# Substitutions in a minibinder against a probable molybdenum cofactor guanylyltransferase

The target was a probable molybdenum cofactor guanylyltransferase from Flavobacteriaceae, or possibly one domain of that protein.

Target sequence: MIHKKDITGIILAGGKSSRMGTDKGFLLWKGRPFIQHSIIALKPVVSKLIVVSDHTHYDILSYKRVQDIYPDAGPLSGLYSGLKASETEFNLVLSCDVPLINSSVLEKLLTNYNNDIAAVVCSADDKIMPLVALYHKNCYHVCKSLLDKGERRMMRLLDHLPSINYVLLDENETESVKNINSPTDLKNIENAN

Starting sequence of the 63-residue minibinder: NAFNETDEEEDEKFTYLIVVHDFEEMKAEGMSADDIKKKILKMYSEYDKEKLKKHVKKLIAQN

Here is the predicted structure of the unmutated complex.
Amino acid sequence: MIHKKDITGIILAGGKSSRMGTDKGFLLWKGRPFIQHSIIALKPVVSKLIVVSDHTHYDILSYKRVQDIYPDAGPLSGLYSGLKASETEFNLVLSCDVPLINSSVLEKLLTNYNNDIAAVVCSADDKIMPLVALYHKNCYHVCKSLLDKGERRMMRLLDHLPSINYVLLDENETESVKNINSPTDLKNIENAN
Amino acid sequence: NAFNETDEEEDEKFTYLIVVHDFEEMKAEGMSADDIKKKILKMYSEYDKEKLKKHVKKLIAQN
């Protein structure tokens, strides 16, 4: 069993979202910014939080902020930077573009961890969600190796990890891990909810 | 640790965070301070107007 004291939440809040017209972390769902939804879901199950972003605005929050170490290298760099900075072996990782996330899904990832597994990764609607996942801190070594070779894609990280447990969400849970990447996506969840 | 804050205290920090982000984007687009203040108050009309005015005043003073 992983104890809460050994778990860091890592929120990937960096990124250039020209399609949305603003940083994704600042988009609102039900009156709260996306990043606040990430924090609300993580706080009950982690003992520390790291926000990965180049935006100094996040410094007003009481949580540690780290910058991307590899500029313009996408979420793989964000994951690397967060894992490197983490002081715990276990890390729950979220991108801020899943504003419907809840603690129950995050607890499922924790309960599906077994010794010697590099990661526990959420799967929903035939889609692998590498940024709704639990990573051992040592995954940062694989991130670094790939980034040094010019790789930027998250799925390549998963191809190179020694062991992964995939957690398939129930049909009633898949809404909670929808990525919201466009004004159309946001409108769709507003109409369905 | 940082998890001891009340929901109200954390909501206040997030309100300021939103205002800072939008203020800086509007300023970079060339908007005047008066126009930025007016737009922020309209966009976040569900929020406490006095708190929003205070946040915008603070940002103008810092720039």

The site centered on two helical stretches of the target, one bearing Ile35, Gln36, Ile39, Ile40 and Lys43, the other His57, Tyr58, Ile60 and Leu61. The binder's first helix lay across them. Its N-terminal loop reached the target's Val46 to Leu49, Ser62 and Tyr63, while a later binder loop approached the target's Leu28 and Gly31.

All structures and binding changes described here were computed, not observed in experiments. Each design was made from, and compared with, the best one so far, called the working design.

## Design 1: F14K

Lysine replaced Phe14 in the binder's first helix, where the ring had rested against the target's Pro33, Ile35, Gln36, Ile39 and Leu61. Computed binding went down sharply, and the starting sequence remained the working design.

The variant could not be placed on the target with confidence, so its contacts were unknown. A charged amino group is costly to bury, and this largely nonpolar patch probably could not compensate for it.

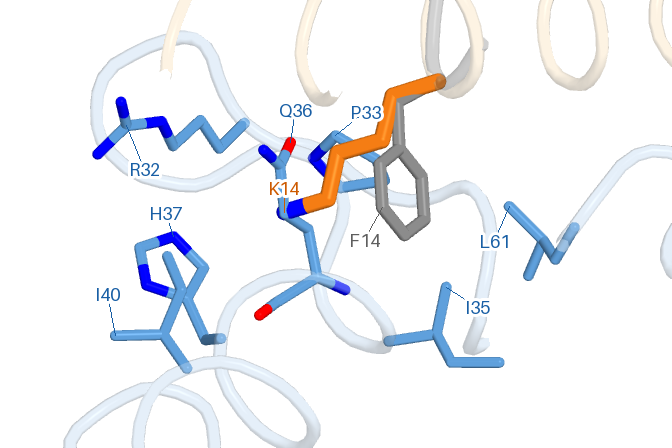
F14K, with the variant laid onto the earlier pose, showing the old side chain in gray, the new one in orange and target residues including Pro33, Ile35, Gln36 and Leu61 in blue. Each close-up shows one of several predicted models, with close polar atoms joined by dashes; only those that persist from model to model count as bonds in the text.

## Design 2: Y16Q

The binder's Tyr16, in the same helix, had leaned on the target's Ile60 and was changed to glutamine. The modelled interface improved, and this became the working design.

Gln16 still touched Ile60, now joined by the binder's Val20, while the binder's Phe3 and Phe14 lost contact with the target's Tyr63 and Pro33, respectively. The contacts did not clearly explain the gain, though glutamine's good fit in helices may have helped.

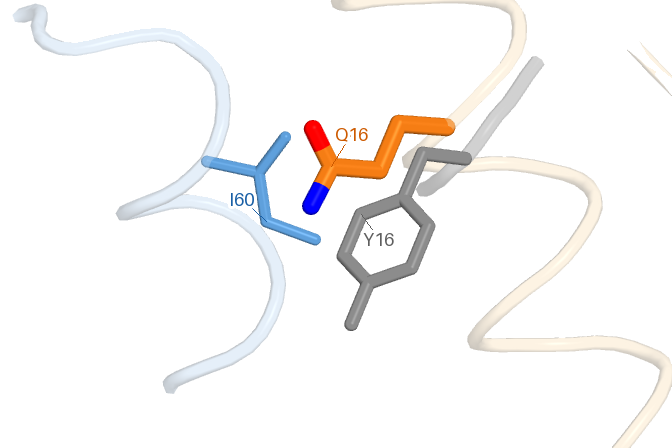
Y16Q beside the target's Ile60.

## Design 3: E10F

Glu10, in the binder's first helix, had formed a salt bridge with the target's Lys43 and a hydrogen bond with its Tyr63. Putting phenylalanine there was predicted to stabilize the complex, and the substitution was kept.

The ring settled on the target's Gln36, Ile39 and Ile40, and the binder's Glu5 took over both polar interactions. Binder Phe14 regained target Pro33, although hydrogen bonds to the target's Ser62 and Thr22 disappeared. Covering the two isoleucines probably paid off, since shielding nonpolar surface from water is often worth more than an exposed salt bridge.

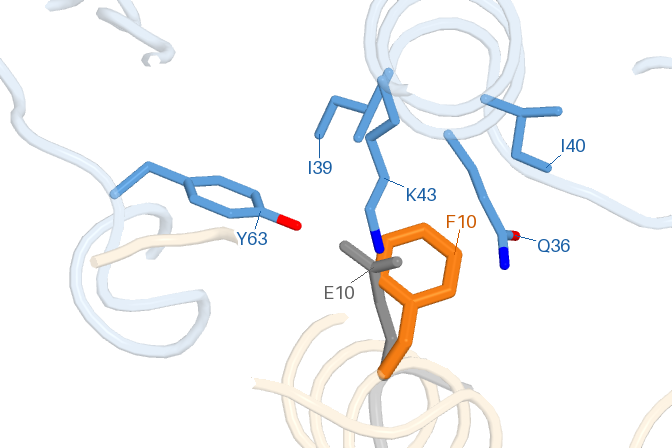
E10F with the target's Gln36, Ile39, Ile40, Lys43 and Tyr63.

## Design 4: Y47Q

In the working design, Tyr47 of the binder's later loop hydrogen-bonded to the target's Gln36. The variant with glutamine in its place underperformed in silico and was set aside.

Gln47 made no lasting contact. The binder's Asp11 picked up interactions with the target's Arg32 and Gln36, but binder Leu17 slipped off target Ile60 and binder Tyr44 off target Leu28. Glutamine can form hydrogen bonds too, so it may have been tyrosine's reach and rigidity that mattered.

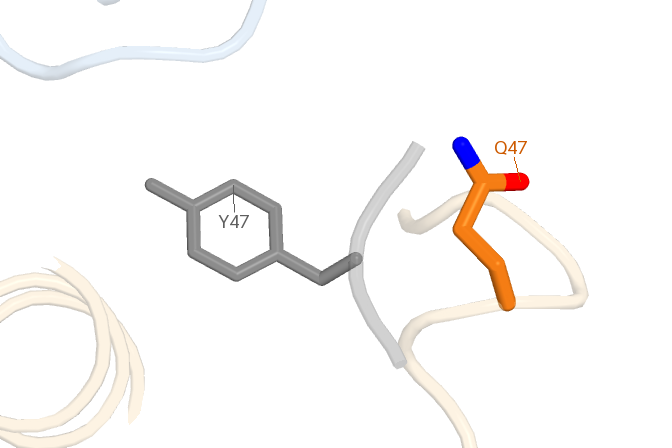
Y47Q, with the old binder laid onto the new pose and no target residue near enough to be drawn.

## Design 5: F3L

Leucine replaced Phe3, which had nestled from the binder's N-terminal loop against the target's Lys43, Val46, Ser47, Lys48 and Leu49. Computed binding went up, making this the new working design.

Leu3 touched the same residues. Next to it, the binder's Asn1 gained a hydrogen bond to the backbone of target Ser47, and Ala2 met target Ser62. A smaller hydrophobic side chain may have let the loop sit more snugly.

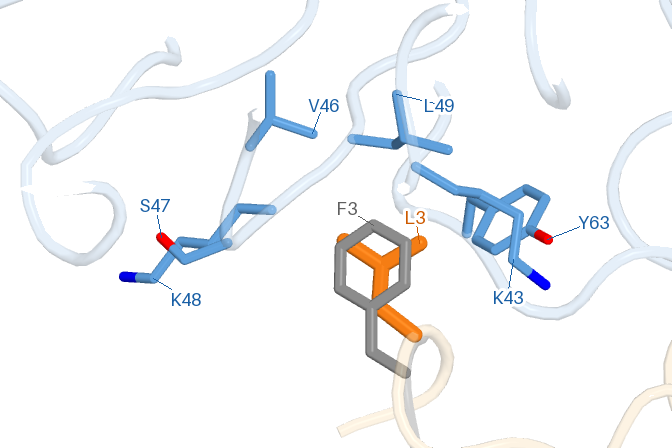
F3L among the target's Lys43, Val46, Ser47, Lys48, Leu49 and Tyr63.

## Design 6: A2P, F14M, I18V and M43K

Four binder positions changed together. Ala2 had touched the target's Ser62 and Tyr63; Phe14 its Pro33, Ile35, Gln36, Ile39 and Leu61; Ile18 its Pro33; and Met43, in the binder's second helix, its Leu28. The combination outperformed the working design in silico, and all four were carried forward.

Pro2, Val18 and the binder's new Lys43 kept their predecessors' partners, whereas Met14 reached only Pro33 and Gln36. Binder His21 gained packing against target His57, and hydrogen bonds to the target's His55 and Leu61 backbone were lost. No single substitution could be credited. Methionine was at least tolerated at position 14 in this company, plausibly because, unlike lysine, it kept the position nonpolar.

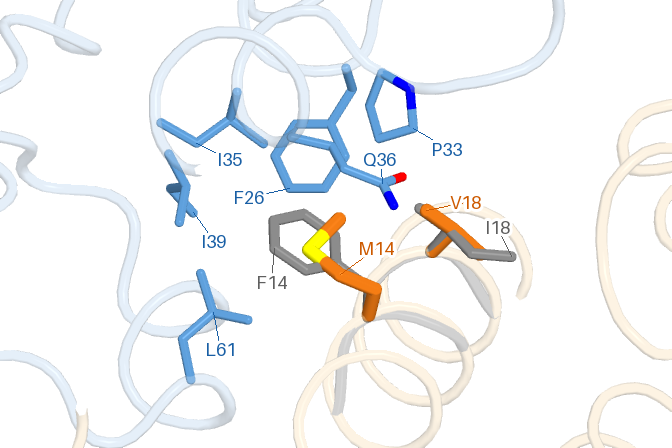
F14M and I18V with the target's Phe26, Pro33, Ile35, Gln36, Ile39 and Leu61.

## Design 7: E46K

Glu46, in the binder's later loop, had lain against the target's Gly31 and made a backbone hydrogen bond to its Arg32. Reversing the charge with lysine left computed binding essentially unchanged, and the substitution was not adopted.

Lys46 stayed against Gly31 without the hydrogen bond. Neither that bond nor the negative charge appeared to contribute much.

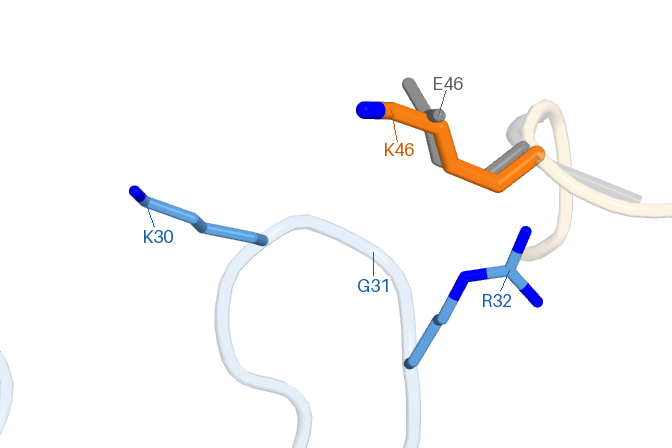
E46K near the target's Lys30, Gly31 and Arg32.

## Design 8: E5P

Proline replaced Glu5 in the binder's N-terminal loop, where the glutamate had paired with the target's Lys43 and both packed against and hydrogen-bonded to its Tyr63. The modelled interface deteriorated, so Glu5 stayed.

Pro5 only grazed Lys43. The binder's Asn1 also lost its bond to target Ser47, and Pro2 left target Ser62 and Tyr63. These wider losses suggested that proline's constrained backbone had displaced the loop.

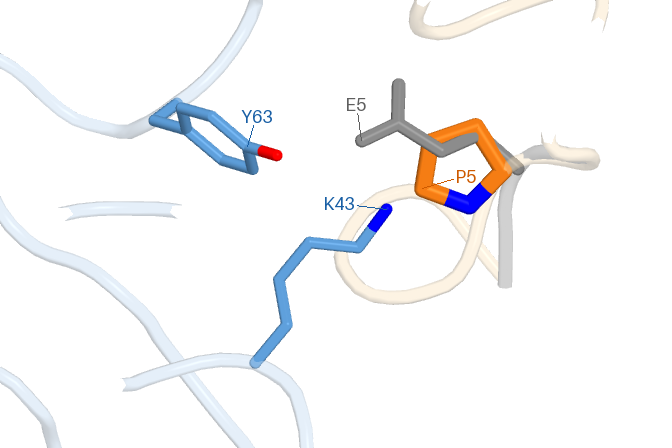
E5P with the target's Lys43 and Tyr63.

## Design 9: P2S

The binder's Pro2, which had rested on the target's Ser62 and Tyr63, became serine. By the model, the variant was about as likely to bind as the working design, which was retained.

Ser2 made only glancing contact with those two residues. Proline's packing and stiffness therefore seemed dispensable here.

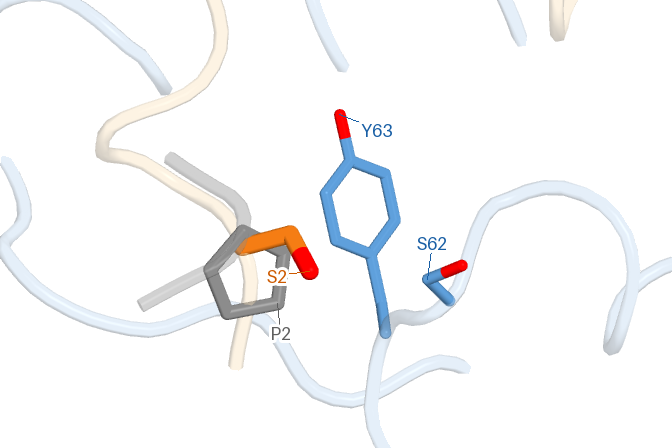
P2S beside the target's Ser62 and Tyr63.

## Design 10: F10N

The binder's Phe10, by then lying on the target's Gln36 and Ile39, was exchanged for asparagine. This was predicted to destabilize the complex, and phenylalanine was kept.

Asn10 scarcely reached the target's Lys43. Binder Met14 gained contact with target Leu61, but binder Glu5 and Glu46 lost their polar interactions. With both glutamate and asparagine falling short of phenylalanine, the likely requirement was a large nonpolar surface.

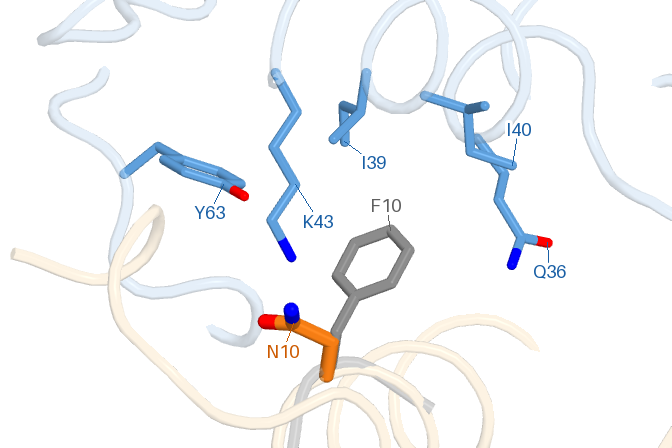
F10N with the target's Gln36, Ile39, Ile40, Lys43 and Tyr63.

## Design 11: E46T

Threonine took the place of the binder's Glu46, the neighbor of target Gly31 and Arg32. The modelled interface was neither better nor worse, and the working design stood.

Thr46 hydrogen-bonded to the backbone of Gly31, apparently trading one modest interaction for another.

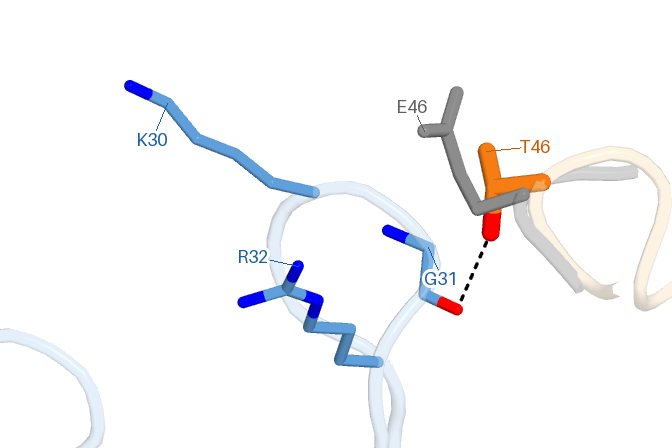
E46T near the target's Lys30, Gly31 and Arg32.

## Design 12: E24F

Glu24, late in the binder's first helix, had packed against and hydrogen-bonded to the target's His57. With phenylalanine there, computed binding held roughly level, and the substitution was not kept.

Phe24 merely brushed His57, and the binder's His21 lost contact with it too. Unlike at position 10, the ring found little surface to cover, and the lost interactions seemed to be worth little.

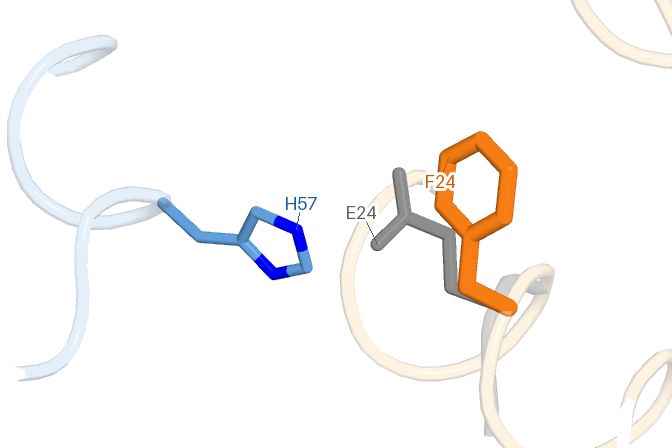
E24F beside the target's His57.

## Design 13: E5V

Valine replaced the binder's Glu5, the partner of target Lys43 and Tyr63. The variant performed about as well in silico, leaving the working design as it was.

Val5 had no persistent contact, yet the binder's other contacts survived. The salt bridge thus looked expendable, which supported the inference that proline's penalty came from its effect on the loop.

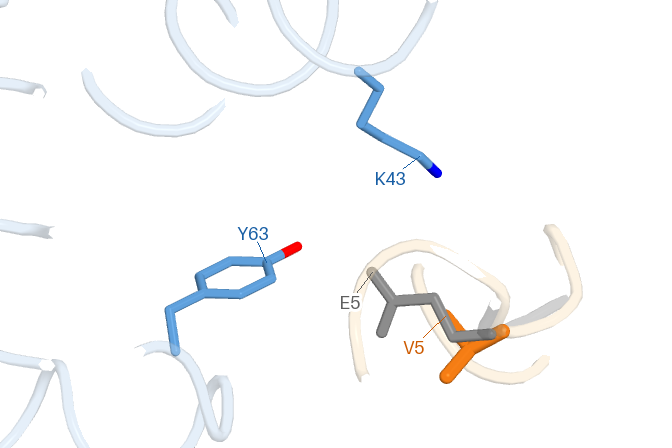
E5V with the target's Lys43 and Tyr63.

## Design 14: E46M

The binder's Glu46, against target Gly31 and backbone-bonded to Arg32, was changed to methionine. No appreciable change in stability was predicted for the complex, and glutamate remained.

Met46 kept only the Gly31 contact. Acidic, basic, polar and nonpolar side chains had fared alike, suggesting that this position asked little of its side chain.

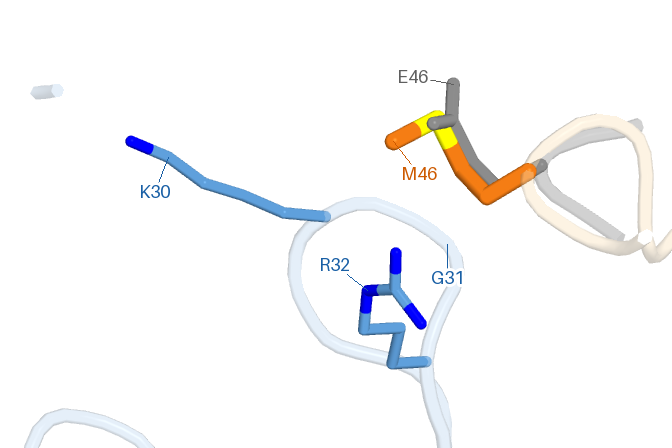
E46M near the target's Lys30, Gly31 and Arg32.

## Design 15: N1Q

The binder's Asn1, hydrogen-bonded to the backbone of target Ser47, was lengthened to glutamine. Computed binding stayed about the same, and the substitution was not taken up.

Gln1 found no consistent partner. Chain ends are often mobile, so the bond probably contributed little, and it was unlikely to explain the gain from F3L.

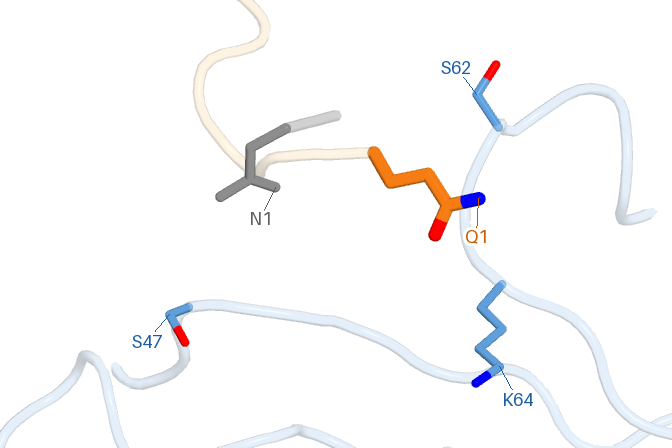
N1Q near the target's Ser47, Ser62 and Lys64.

## What this target wants from a binder

Design 6 was the best overall. It carried A2P, F3L, E10F, F14M, Y16Q, I18V and M43K, had a confidently predicted interface, and far outperformed the starting design in silico.

Final sequence: NPLNETDEEFDEKMTQLVVVHDFEEMKAEGMSADDIKKKILKKYSEYDKEKLKKHVKKLIAQN

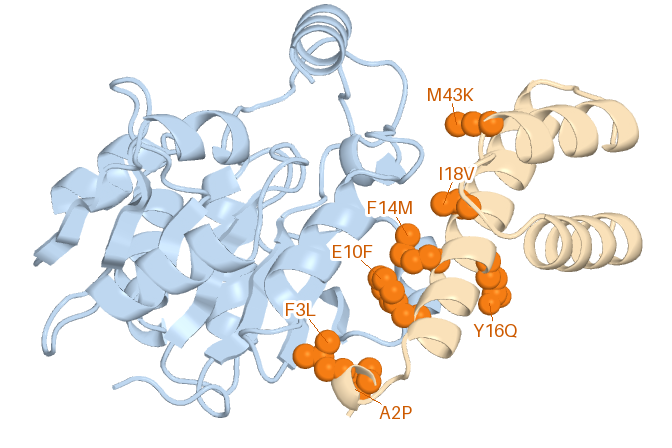
The final complex, with the target in pale blue, the binder in pale orange and side chains that differ from the start as orange spheres.

The predictions favored nonpolar side chains at the heart of the interface: phenylalanine at binder position 10 over the target's Gln36 and Ile39, phenylalanine or methionine at 14 beside its Pro33, and leucine at 3 against its Val46 to Leu49. They also preferred glutamine to tyrosine at binder position 16, and tyrosine to glutamine at 47. Binder Leu17, Val20 and His21 covered the surface around the target's Phe26, His57 and Ile60, but were never varied.

Binder positions 1, 2, 24 and 46 accepted the substitutions tried, and position 5 accepted valine, so their hydrogen bonds and the salt bridge appeared secondary. By the model, the things to avoid were lysine at 14 above all, then a polar side chain at 10, proline at 5 and glutamine at 47.